# Side-chain changes in a minibinder against a PD(D/E)XK endonuclease domain

Burying a polar group costs it the hydrogen bonds it makes with water, so a binder must replace them or leave the group exposed. This site, on a PD(D/E)XK endonuclease domain-containing protein from Acidobacteriota, poses that problem across strands and loops that mix arginines and neutral polar residues with a tyrosine and valines. All structures and effects here are predicted, not measured, and real binding may differ.

Target sequence: MDNRAGRAGKKLRNDEVEGRRFGNCKQRGEWAELCFMARAAGIGLCVCKPYGDSAQYDVGIEDGGRLLRVQIKSTTYSRDGAFTCNVVGRGRKGYVAGVVDFFAIYLVPMNVWYILPFKALAGTVSLQFAPERVGHKYQAYMEAWHLLRAGG

Starting binder, 77 residues: MSKRERRFKAAIDNFAQALIDGDFTEAVEVAVFYGFSEEEILKAFEIARVLVGNEGDIEEQKEEIREAFKAAKEAQQ

Modelled complex:
């Protein structure tokens, strides 16, 4: 059950969760990945993990005989109600079509996910999210877990 | 506001996140992708440092940023 759509979650400080602190961005990224997988599995999606660390995506969602490749990103800093998240691929080049199908972006202090199809990036590598602003650019992708299903 | 101005403000926010994380690589790569110079990148970093109240060794951080900039520029080739 999830009714966080259109509602800001409780703000989390990096050091506030009972003894939990992320020592670096790698640990935060690994935690966000686990959160994504748990949430996706909890709503009935088939979650797959590529073997090793050579793949250019973090998590696979199997649906209707196809594998959706998902890249997980998270961010903690906001200014003036906006969070910035980067989607830069290997080297300084952006992600290429056919490598990643979706970005799942976690705004940690807001406890909010954005599920963005690759096409929604339109070539942008630095994304801005303003979850409390009516009509913000990526509003349609806020908690858009349905996009990971066939017919979604 | 122009695209360059929006991207520079985003760069400031990226460096704020990088200061929290202790890793400037991604913030520098994004800024290089959008065509910012080393001088502009260091300026965005200095603004971000003030915004988050970072007390780390600024000269050590600048050197890390310069090294990341060099690496990102070489990867453009």
């Amino acid at each position: 059950m999830d009714n966080r759509a259109g509602r800001a979650g409780k703000k989390l400080r990096n050091d506030e969760v009972e003894g939990r602190r992320f020592g670096n961005c790698k640990q935060r990224g690994e935690w966000a990945e686990l959160c994504f997988m748990a949430r996706a599995a909890g709503i009935g999606l088939c979650v797959c993990k590529p073997y090793g660390d050579s793949a250019q995506y973090d998590v696979g969602i199997e649906d209707g005989g196809r594998l959706l490749r998902v890249q997980i990103k998270s961010t903690t800093y906001s200014r003036d109600g906006a969070f910035t998240c980067n989607v830069v691929g290997r080297g300084r080049k952006g992600y290429v079509a056919g490598v990643v199908d979706f970005f799942a972006i976690y705004l940690v202090p807001m406890n909010v996910w954005y599920i963005l199809p690759f096409k929604a990036l339109a070539g942008t590598v630095s994304l801005q999210f303003a979850p409390e602003r009516v009509g913000h650019k990526y509003q349609a992708y806020m908690e858009a877990w349905h996009l990971l299903r066939a017919g979604g | 506001m122009s695209k360059r101005e929006r991207r520079f403000k985003a760069a400031i926010d990226n460096f704020a996140q990088a200061l929290i994380d202790g890793d400037f690589t991604e913030a520098v790569e994004v800024a290089v992708f959008y065509g910012f110079s080393e001088e502009e990148i260091l300026k965005a970093f200095e603004i971000a440092r003030v915004l988050v109240g970072n007390e780390g060794d600024i000269e050590e951080q600048k050197e890390e940023i310069r090294e990341a900039f060099k690496a990102a520029k070489e990867a453009q080739q």

All mutations are in the binder. Each variant is compared with the template, the best design up to that point.

## 1. Q17V, E26A and E29D

With Q17V, E26A and E29D present, the binder's hold is predicted to tighten. In helix 1, position 17 trades hydrogen bonds to target T75, T76 and Y77 for packing across Y77, T84 and N86. In helix 2, A26 gives up a salt bridge to target K73, and D29 makes no steady contact. Binder D13 gains hydrogen bonds to target Y77 and Q128. No single mutation can be credited, and all three enter the template.

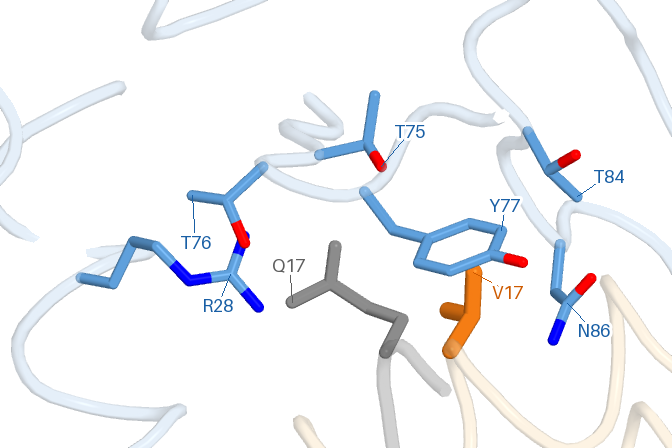
Q17V with target T75, T76, Y77, T84 and N86; old side chains are gray, new ones orange and target residues blue. Throughout, dashed lines are the polar contacts of just the one model drawn; some don't hold up in repeat predictions, and the text doesn't count them.

## 2. V30A

V30A makes for a better predicted binder and is retained. Both side chains pack against target V125, so the contacts do not explain the gain, although alanine may let helix 2 settle more easily.

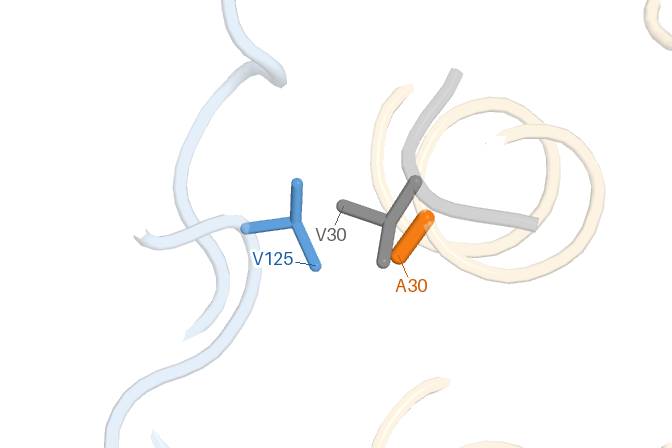
V30A with target V125.

## 3. K9Q

K9Q is not expected to alter binding appreciably. Position 9, in helix 1, loses its backbone hydrogen bond to target R79 and only grazes that residue. The template stands.

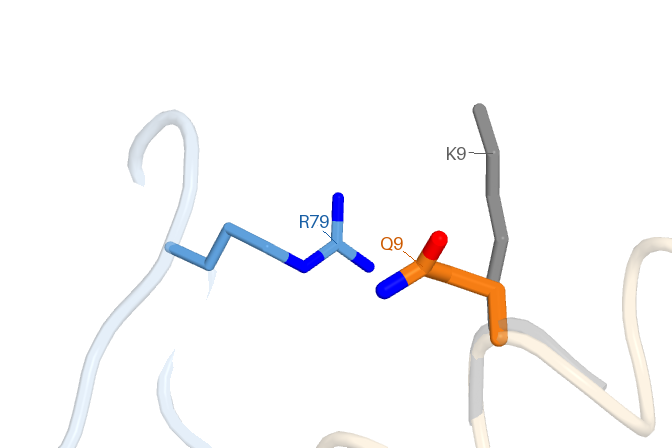
K9Q with target R79.

## 4. A16I

With A16I swapped in, the modelled binder ends up weaker. Isoleucine still meets target Y77, but binder I20 loses that ring and D13 loses its hydrogen bond to target Q128. The added bulk appears to disturb its helix 1 neighbors, and it is not kept.

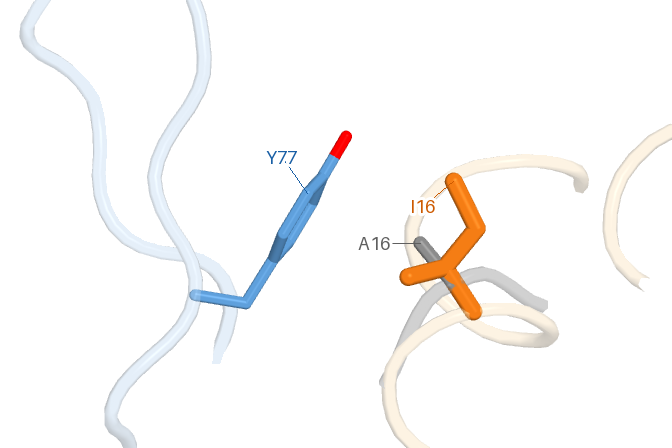
A16I with target Y77.

## 5. A30L and E55M

A30L with E55M is predicted to be affinity-reducing. Leucine reaches target V88 as well as V125, but the pose shifts, drawing binder V17 and A26 off target N86 and breaking the D29 salt bridge to target R92. Loop position 55 makes no steady contact, so crowding at 30 is the likelier cause. Neither is kept.

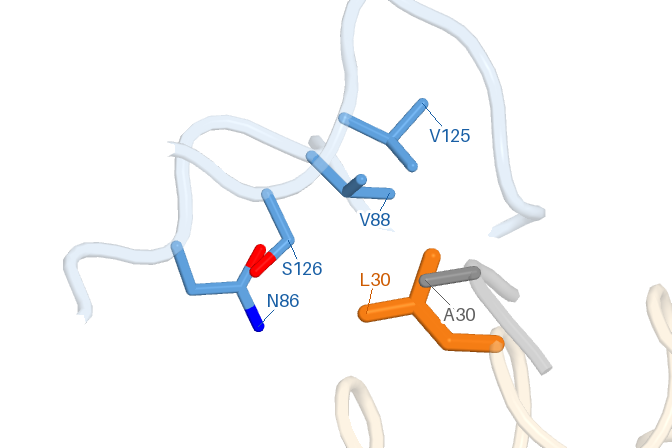
A30L with target N86, V88, V125 and S126.

## 6. I20Q and E55L

With I20Q and E55L present, the predicted hold loosens sharply. Glutamine hydrogen-bonds to target T76 in place of isoleucine's packing on Y77, possibly a poor exchange of nonpolar cover for a polar contact. L55 has no steady partner, but may still contribute. The template is unchanged.

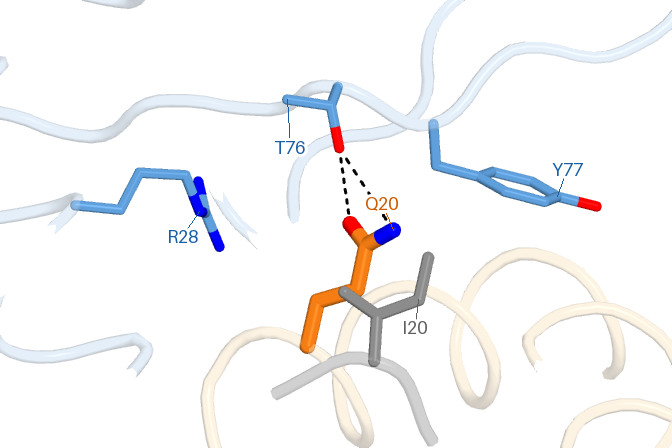
I20Q with target R28, T76 and Y77.

## 7. D21W

D21W makes for a far worse predicted binder, with no reliable placement on the target. The aspartate, in helix 1, packs against target C25 and forms a salt bridge with R28. Tryptophan cannot pair with that charge and may be too large. D21 stays.

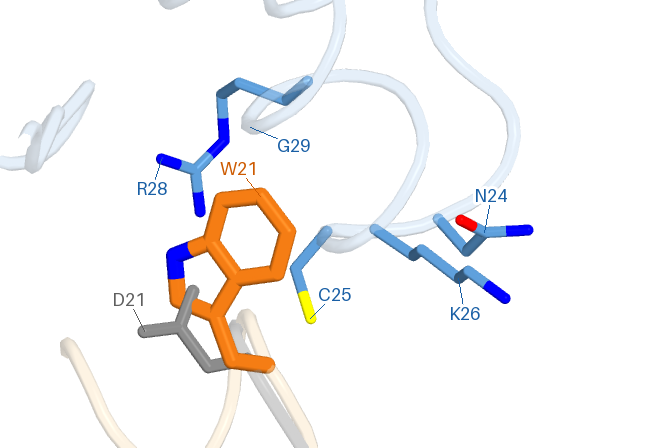
D21W laid onto the earlier design's pose, with target C25, K26 and R28.

## 8. N14D and A26F

Together, N14D and A26F are expected to reduce binding. D14 keeps the hydrogen bond to target S126 but loses N86. F26 spreads over target N86, V88, V125 and S126, while the pose shifts and binder A30 and F33 leave V125. The ring may displace its neighbors, though its effect is not isolated. Both are dropped.

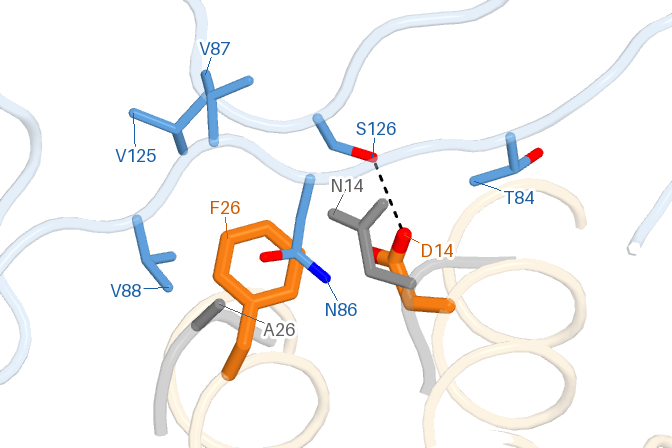
A26F and N14D with target N86, V88, V125 and S126.

## 9. D13A, D29E and N54Y

With D13A, D29E and N54Y swapped in, the modelled binder is much weaker and its pose uncertain. Alanine cannot reproduce D13's salt bridge to target R79 or hydrogen bonds to Y77 and Q128. That is the likeliest cause, since E29 keeps the charge that pairs with target R92 and N54 has no steady partner. None is retained.

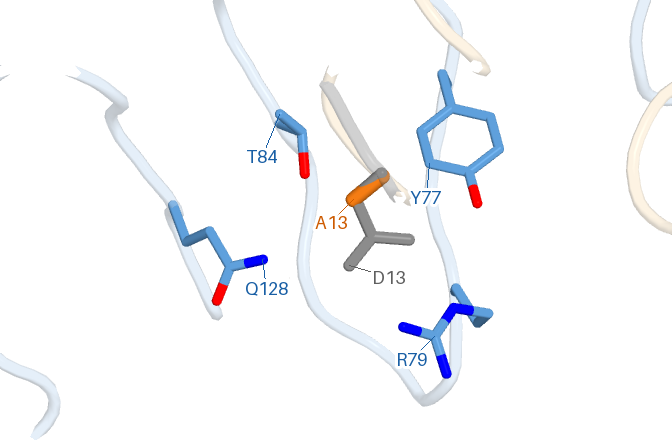
D13A laid onto the earlier design's pose, with target Y77, R79, T84 and Q128.

## 10. N54H

N54H is predicted to be about affinity-neutral. Neither residue at this loop position engages the target steadily, and the template stands.

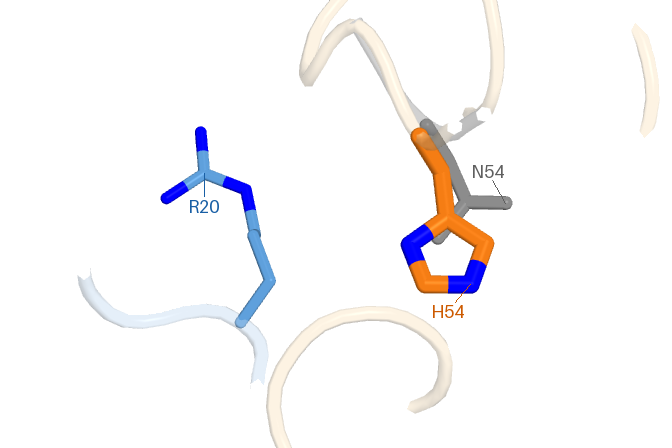
N54H with target R20, the old binder laid onto the new pose.

## 11. A27R, E55I and A75S

With A27R, E55I and A75S present, the predicted hold loosens greatly and no dependable pose emerges. A27, in helix 2, only brushes target N86, and A75, in helix 4, brushes target R92. A long cation may fit poorly at 27, but the causes cannot be separated. All are discarded.

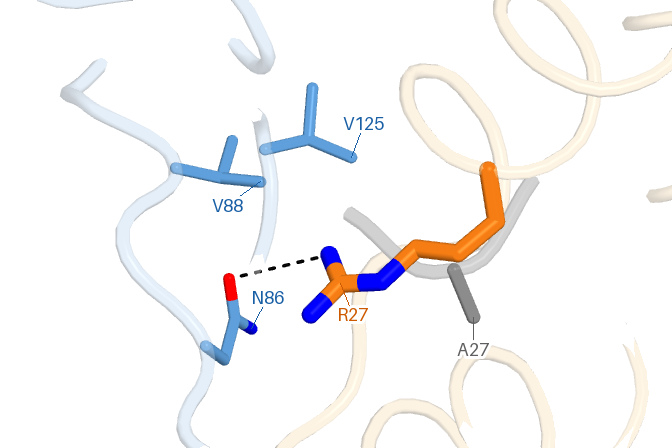
A27R with target N86, V88 and V125.

## 12. L51I

L51I leaves the predicted binder essentially unchanged. Either isomer, in helix 3, makes only marginal contact with target Y77 and R79. Leucine stays.

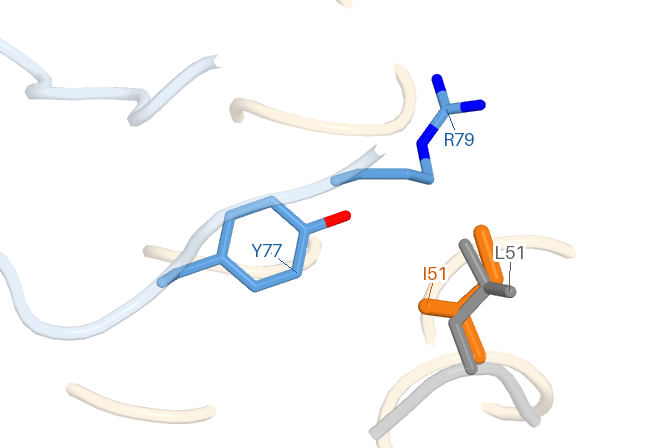
L51I with target Y77 and R79.

## 13. V17K

V17K is expected to reduce binding severely, leaving no credible pose. Valine fits among target Y77, T84 and N86, where lysine would probably bury a charge without a partner. V17 is retained.

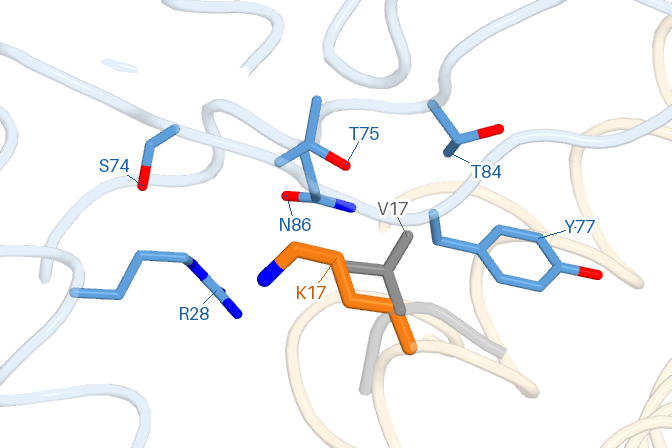
V17K with target R28, T75, Y77, T84 and N86.

## 14. K9Q and A10L

With K9Q and A10L swapped in, the modelled binder ends up stronger. Leucine packs against target Q128, where alanine has no steady contact, and Q9 hydrogen-bonds to target R79 through both backbone and side chain. Since K9Q alone changes little, the gain points to L10, possibly helped by Q9. Both enter the template.

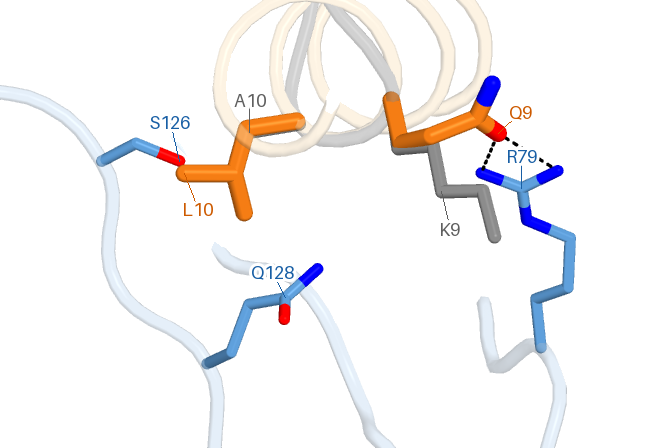
K9Q and A10L with target R79, S126 and Q128.

## 15. A16I

On the updated template, A16I is predicted to be affinity-reducing. It still packs on target Y77, but the pose shifts, and hydrogen bonds from binder Q9 to target R79 and binder D13 to target Q128 are lost. Alanine stays.

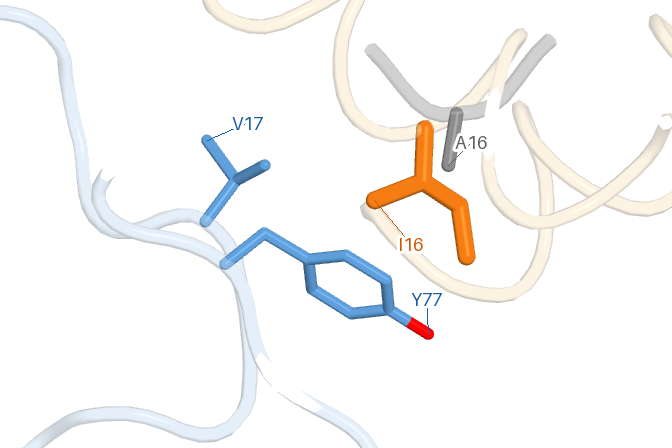
A16I with target V17 and Y77.

## 16. R6E and A16I

With R6E and A16I present, the hold is predicted to loosen. Position 6, in helix 1, has no steady contact with either charge. The pose shifts and the same hydrogen bonds break as with A16I alone, so the template stands.

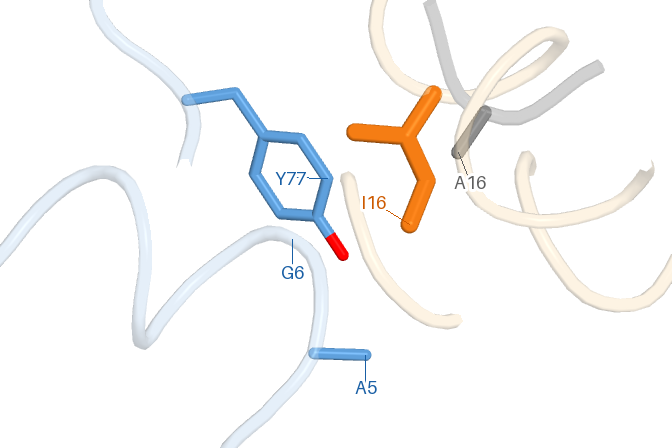
A16I with target A5, G6 and Y77.

## 17. R7E, A16I and F33M

R7E, A16I and F33M make for a better predicted binder and are adopted. M33, in helix 2, keeps phenylalanine's contact with target V125 but leaves R90, which gains a hydrogen bond from the backbone of binder G22 as the pose shifts. I16 remains on target Y77. E7 has no steady contact, although its charge may suit this arginine-rich site. Because A16I alone is unfavorable, R7E, F33M or both apparently offset or accommodate it.

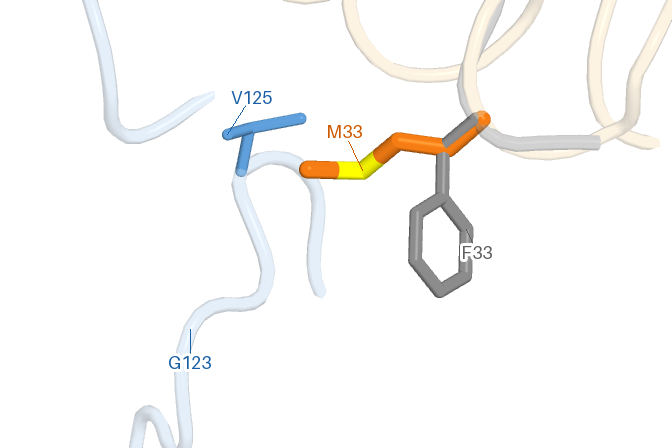
F33M with target G123 and V125, the old binder laid onto the new pose.

## The resulting design

Variant 17 is the best overall, with a confidently modelled interface and far better predicted binding than the start. It carries R7E, K9Q, A10L, A16I, Q17V, E26A, E29D, V30A and F33M.

Final sequence: MSKREREFQLAIDNFIVALIDGDFTAAVDAAVMYGFSEEEILKAFEIARVLVGNEGDIEEQKEEIREAFKAAKEAQQ

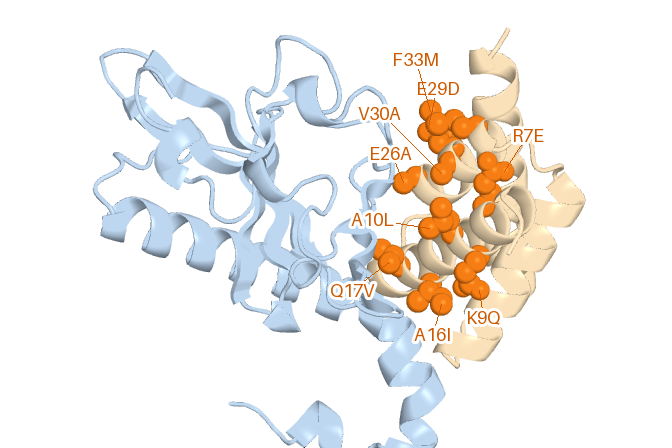
The final complex, with the target pale blue, the binder pale orange and side chains that differ from the start as orange spheres.

## What the predictions favor

The predictions favor acidic residues facing the target's arginines: binder D13, D21, D23 and D29 pair with target R79, R28, R90 and R92, respectively. Binder N14 and T25 add hydrogen bonds, to target S126 and the R90 backbone.

Between these polar contacts, the preference is for nonpolar side chains of suitable size. Binder V17 sits among target Y77, T84 and N86, L10 covers target Q128, and A26 and M33 meet target V125. Position 30 does best as alanine.

Lysine at binder position 17 and tryptophan at 21 are best avoided. Evidence from combined mutations also argues against removing D13, making 20 polar, or enlarging 26, 27 or 30. Isoleucine at 16 appears in a favored design only alongside R7E and F33M, so its value has to be judged in context.